The binder, a nanobody, covers a largely helical surface of an XkdN-like protein, where exposed hydrophobic side chains lie alongside charged residues and an acidic loop. Every structure here, and every gain, loss or tie, is a computational estimate rather than a measurement.

Target: MSNIIDKLMEKDLDTLKEASKKDLEITRLSEVFNEPFTVTVKEISYKRIADLRMLATEDGIADESQFLQFVVTDGIVSPDFGAKELLQKFQVPSKQALFTKLFKAGELELIAREVLALSGYGDKAIKKAINEVKN

Starting nanobody: EVQLVESGGGVVQPGGSLRLSCAASGFTVSSLRMYWYRQAAGIERELIASISTRGSIQYVDSVKGRFTISRDNSENTMYLQMNSLRAEDTGLYYCAALNTRIELMTEYWGQGTLVTVSS

Predicted complex (target, then binder):
Amino acid sequence: MSNIIDKLMEKDLDTLKEASKKDLEITRLSEVFNEPFTVTVKEISYKRIADLRMLATEDGIADESQFLQFVVTDGIVSPDFGAKELLQKFQVPSKQALFTKLFKAGELELIAREVLALSGYGDKAIKKAINEVKN
Amino acid sequence: EVQLVESGGGVVQPGGSLRLSCAASGFTVSSLRMYWYRQAAGIERELIASISTRGSIQYVDSVKGRFTISRDNSENTMYLQMNSLRAEDTGLYYCAALNTRIELMTEYWGQGTLVTVSS
């Protein structure tokens, strides 16, 4: 059996950690528009997640809702919700403010959960190995 | 219009000190949560220090004990006092402010000021 260290020596770090993406359909908005309403999300780096948690902490108190809003903001890569015409139409200064008008609270939480799952925070990222040598 | 303008960057030797300023307009420095970030070449921008509207302060471990964040309401300016500077502190330093009101939620950024620590 090849040594795992030998296998790691054969691969570039970039190949091992290619960022993942996925499409999410927001079913409520699909019904409003009579066509699929889809956003594309990507994973967020370990370092950036740590920064977002620090940003979402004030006076020693973590604000989970604010953290999830930061995750959605960083995680959505398309469409461009920061487009000037959209911000003007909805009279908001930023895509962060637009998301709170566009999505229901539960939809924002679900989108953030998908971004976090892509970032390795899902229940299926790690499983216990079967111990072959118990006796 | 909210604007943040950094200043005070420069070249300094290891062990030296610099004081960065972030002049704010369009809001009072105590009314928004404020942050310092830095970015070395080829590296993702990182948060290094924050100060809440109530004055609670956080630092990442790599700068704790060496850097001090503060603000002065009379000059509407946030500061970063950087002591015991090291080569790895070299980078662009940005200030940022966060409006957390739900319908106005926005992150504002300055342009950055360059800090170079070299002998």

Numbering is sequential along each chain, with no antibody scheme. At the start, the binder's framework meets target S45, K47, D51, M54 and L55. CDR1 and CDR2 mainly cover target M54 to D59, and CDR3 reaches target Q66, Q69, F70, S94, Q96 and T100. The starting design is the first running best, and substitutions carry forward only when a candidate improves on it or a successor.

Against the running best, the S50W/L98T/I102S candidate loses heavily on predicted affinity. Beforehand, binder S50 grazes target M54, while L98 and I102 rest on target F70 and T100. The candidate has no reliable modelled placement, so crowding by tryptophan and lost hydrophobic packing are only possible explanations.

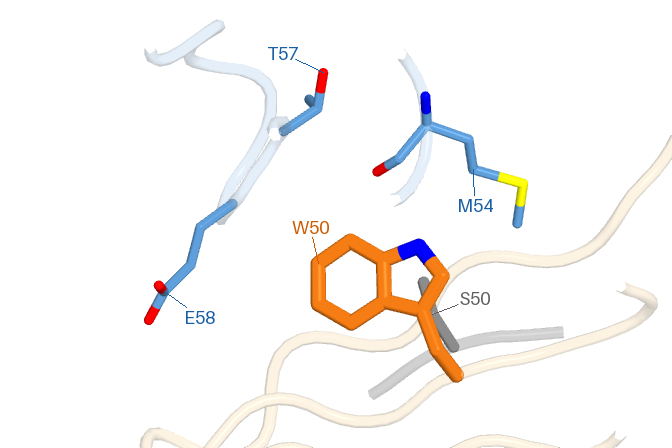
S50W near target M54, T57 and E58, with the old side chain gray, the new one orange and target residues blue. Each close-up shows one of several predicted models, with close polar atoms joined by dashes; a bond that most other predictions lack is treated as absent in the text.

After R33K, the binder shows a predicted gain in affinity, and this becomes the running best. Arginine forms a salt bridge with target E58 and hydrogen bonds to target Q66 and the L55 backbone. Lysine keeps only the L55 bond and adds one to the target's T57 backbone. Its slimmer tip may fit this spot more easily.

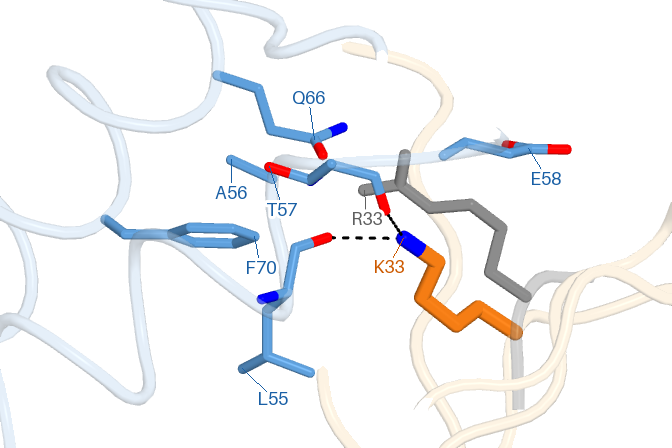
R33K among target L55, T57, E58 and Q66.

With E103V included, the binder is expected to fall far below the running best. Glutamate only brushes target P93, A97 and T100, and valine brushes the latter two. Binder T106 even gains a hydrogen bond to target S94, so the contacts do not explain the loss.

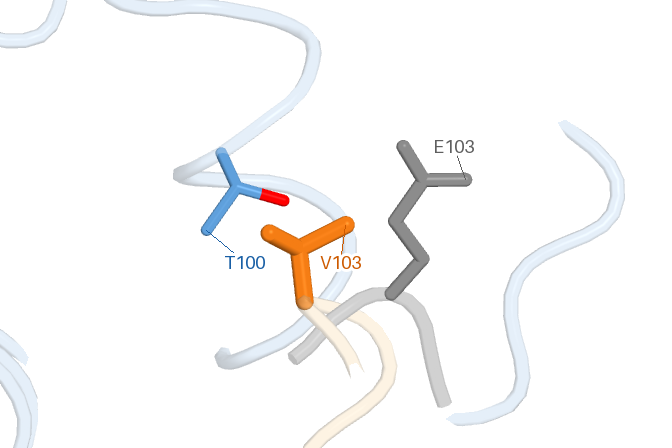
E103V beside target T100.

Incorporating S56T/I102T/L104E leaves predicted affinity about the same. Binder position 56 trades hydrogen bonds to target D59 for packing, T102 still meets target T100, and position 104 stays peripheral. New salt bridges from binder K33 and R54 to target E58 and D59 may offset the lost bonds.

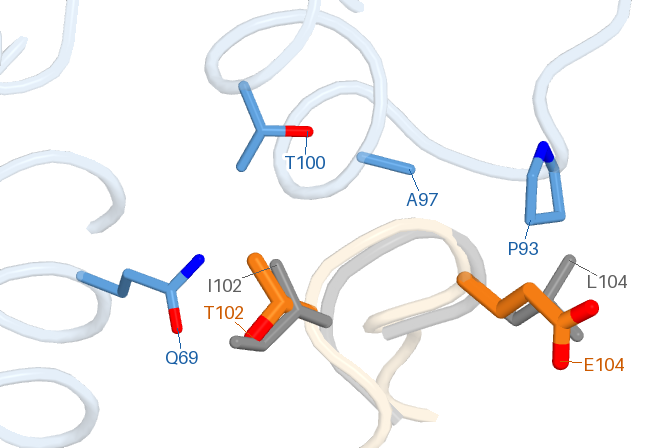
I102T/L104E near target Q69, P93, A97 and T100.

The computed binding call for L104P is a large loss. Leucine skims target P93 and A97, whereas proline presses against target A97 and T100. Binder I102 leaves target T100, and even the distant salt bridge from binder E46 to target K47 disappears. Proline's constrained backbone may reshape CDR3 and shift the whole binder.

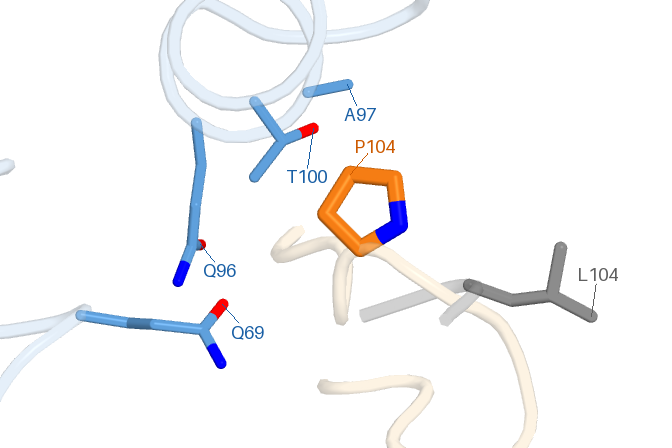
L104P near target Q96, A97 and T100, with the old binder laid onto the new pose.

Against the running best, the Q58Y candidate loses on predicted affinity. Glutamine hydrogen-bonds to the backbone of target M54 and T57, while tyrosine keeps only the packing against M54. The ring probably cannot replace the amide's bonds, and a new salt bridge from binder K33 to target E58 does not make up the difference.

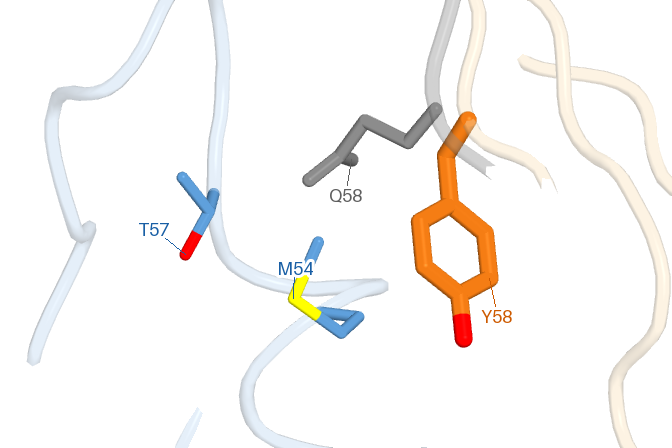
Q58Y beside target M54 and T57.

After Y35L, modelled affinity rises, and L35 joins K33 in the running best. Both side chains lie against target L55, but the smaller, aliphatic leucine may fit it better. Elsewhere, binder R54 gains a salt bridge to target E58, while binder K33 and T106 lose their bond to target T57 and packing against S94, respectively.

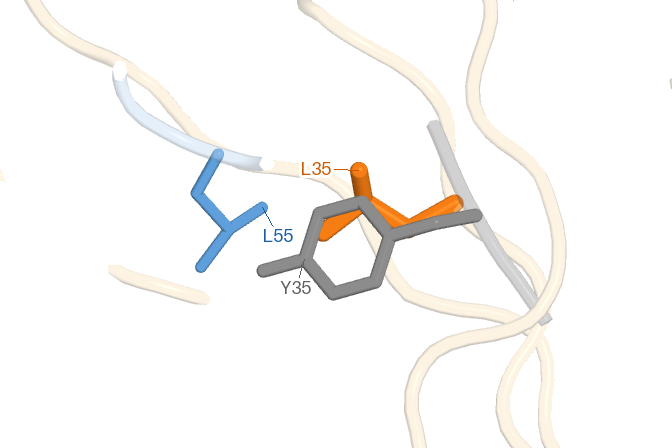
Y35L beside target L55.

As long as S50Y/L98F/T106H is included, the binder is predicted to trail the running best by a wide margin. Y50 engages target M54 and the T57 backbone, F98 stays on target F70, and H106 bonds to the target's P93 backbone. However, binder Q58 loses its backbone bonds and R54 its salt bridge. Tyrosine may displace Q58, though its effect is not isolated.

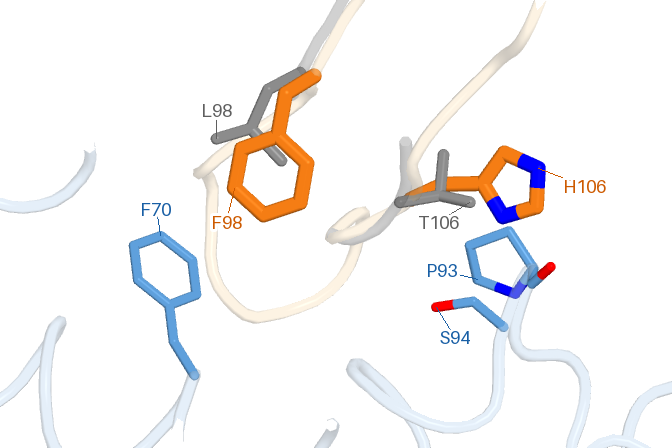
L98F/T106H near target F70, P93 and S94.

Incorporating S52L/R54K/S56E reduces predicted affinity. L52 cannot keep serine's hydrogen bond to target E58, and K54 loses the salt bridge to that residue. E56 retains a bond to the target's D59 backbone but brings negative charge close to its carboxylate. Together these changes seem poorly suited to an acidic loop.

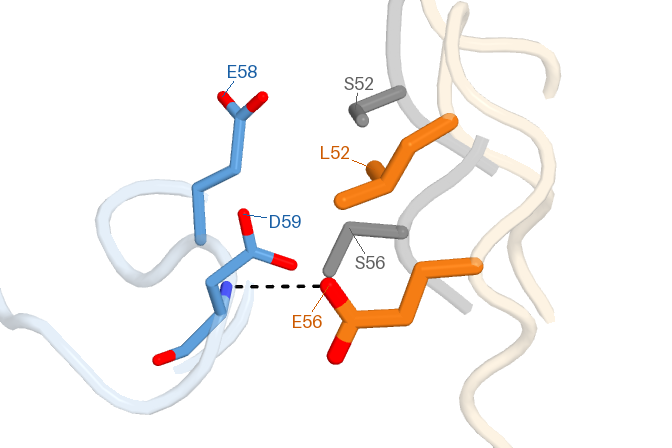
S52L/S56E beside target E58 and D59.

The computed binding call for L35V/Y59I/T100Q is a loss. V35 still meets target L55, I59 gives up a faint contact with target M54, and Q100 gains a hydrogen bond to target Q66. Binder R54 and S56 lose their links to target E58 and the D59 backbone, respectively, which may outweigh that gain.

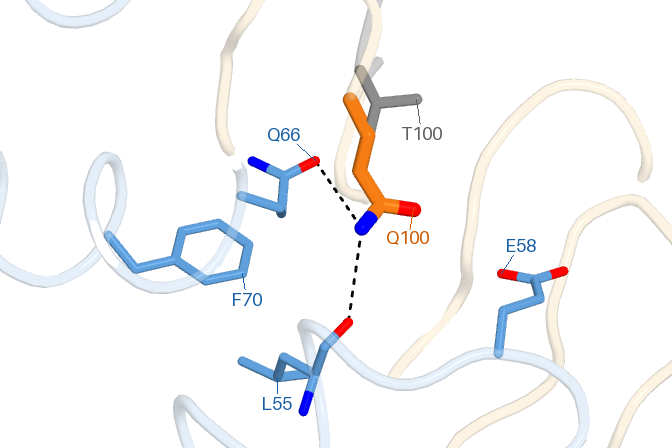
T100Q near target L55, E58, Q66 and F70.

Against the running best, the R54Q/T100D/M105D candidate loses on modelled affinity. Q54 drops the salt bridge to target E58, and D100 has no stable partner. D105 abandons target F70 and Q96 for S94 and K95, and binder L98 also leaves F70. Although binder I102 moves in, aspartate probably suits this hydrophobic patch poorly.

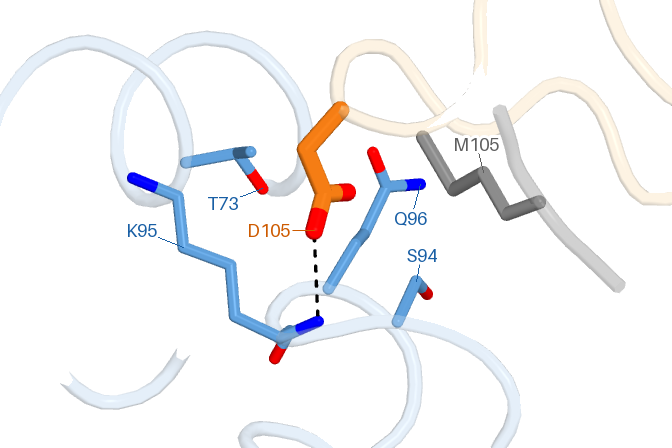
M105D near target S94, K95 and Q96, with the old binder laid onto the new pose.

After M105F, the binder shows a predicted loss in affinity. Phenylalanine keeps methionine's packing against target F70 and Q96 and its backbone bond to target S94, so the contacts offer no explanation. A flexible chain may simply fit better than a rigid ring.

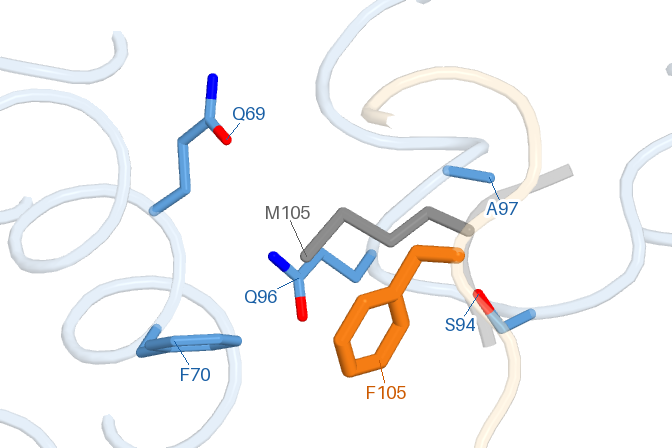
M105F among target F70, S94 and Q96.

With S52N included, the binder is expected to track the running best closely. Serine hydrogen-bonds to target E58, and asparagine reaches D59 as well. Binder K33 and R54 gain salt bridges, but S56 loses its bond to the target's D59 backbone, suggesting a rearranged polar network of similar worth.

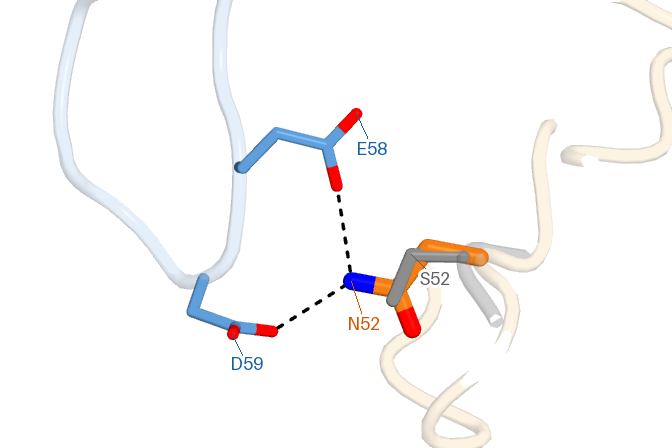
S52N beside target E58 and D59.

Incorporating Q58I lowers predicted affinity. Isoleucine preserves packing against target M54 and T57 but cannot hydrogen-bond to their backbone. As with tyrosine, binder K33 gains a salt bridge to target E58 without rescuing the candidate, which again points to the value of the amide.

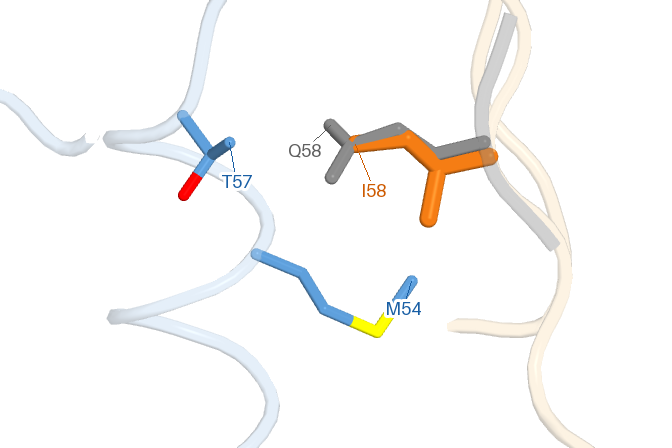
Q58I beside target M54 and T57.

The computed binding call for I102P/L104Q/T106A is a gain, and all three enter the running best. P102 eases off target T100, Q104 remains peripheral, and A106 settles against target P93, which threonine only grazes. Binder M105 also gains packing with target Q69. CDR3 may be better seated, but no single substitution can take the credit.

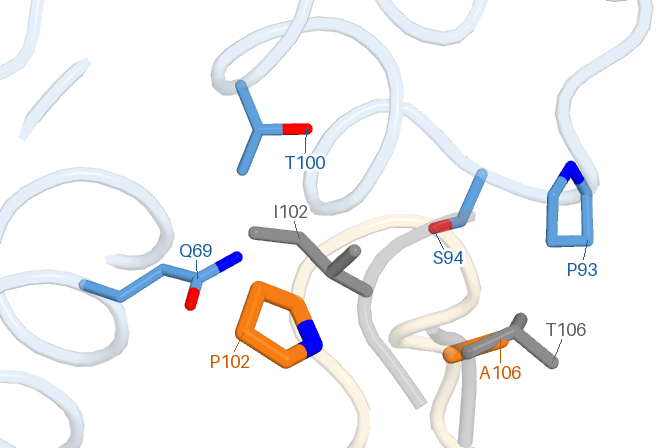
I102P/T106A near target Q69, P93, S94 and T100.

Against the running best, the K33L candidate roughly ties on predicted affinity, so K33 stays. Leucine loses the hydrogen bond to the target's L55 backbone and makes only glancing contact. The earlier gain from R33K may therefore owe more to removing arginine than to lysine's bonds or charge.

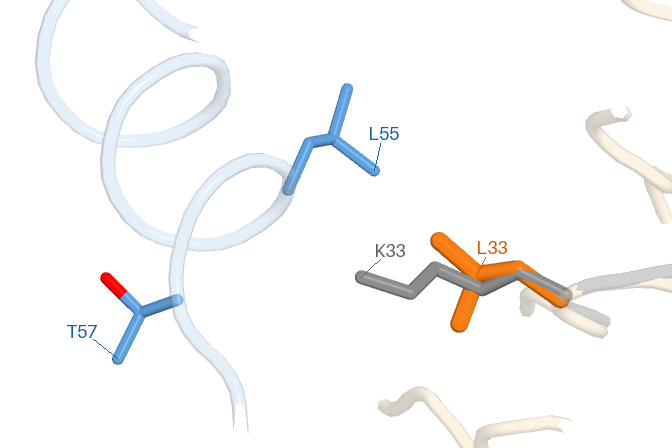
K33L near target L55 and T57.

After Q104M, predicted affinity is about level with the running best, so Q104 stays. Glutamine skims target P93 and A97, while methionine lies more firmly against P93. Extra packing at this edge appears to add little.

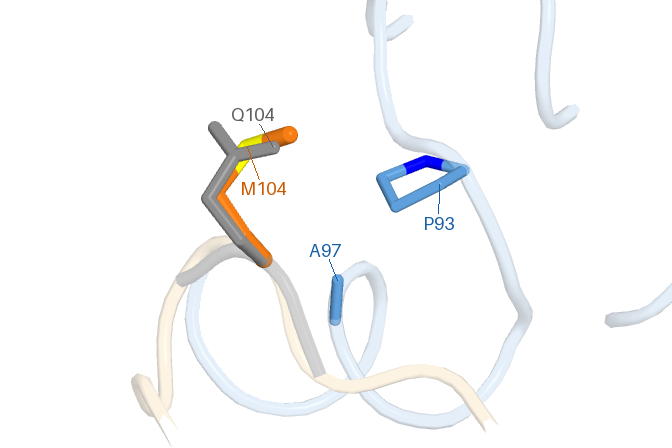
Q104M near target P93 and A97.

The overall best design carries R33K/Y35L/I102P/L104Q/T106A. It is predicted to bind far better than the start, with a confidently modelled interface.

Final nanobody: EVQLVESGGGVVQPGGSLRLSCAASGFTVSSLKMLWYRQAAGIERELIASISTRGSIQYVDSVKGRFTISRDNSENTMYLQMNSLRAEDTGLYYCAALNTRPEQMAEYWGQGTLVTVSS

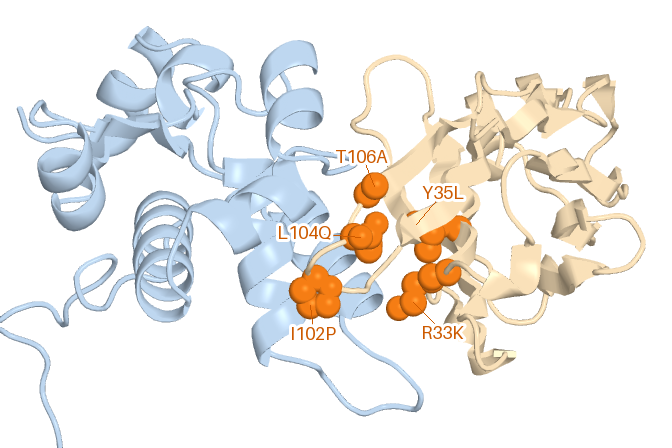
The final complex, with the target pale blue, the binder pale orange and side chains that differ from the start as orange spheres.

The predictions favor moderately sized hydrophobic side chains on the target's nonpolar patches: binder L35 on target L55, and binder L98 and M105 on target F70. The unvaried framework residues E44, E46 and L47 hold target S45, K47 and D51. Around the acidic loop, the predictions favor binder Q58 for bonding to the target backbone, small polar residues at 52 and 56, and R54 facing target E58. At binder position 33, lysine is preferred to arginine, and leucine does about as well as lysine. In CDR3, P102/Q104/A106 is favored as a set, with some freedom at 104.

The substitutions to avoid, on these predictions, are tyrosine or isoleucine at binder position 58, valine at 103, proline at 104 and phenylalanine at 105. Bulky aromatics at 50 and acidic residues at 56 or 105 also look unfavorable, though they appear only alongside other substitutions.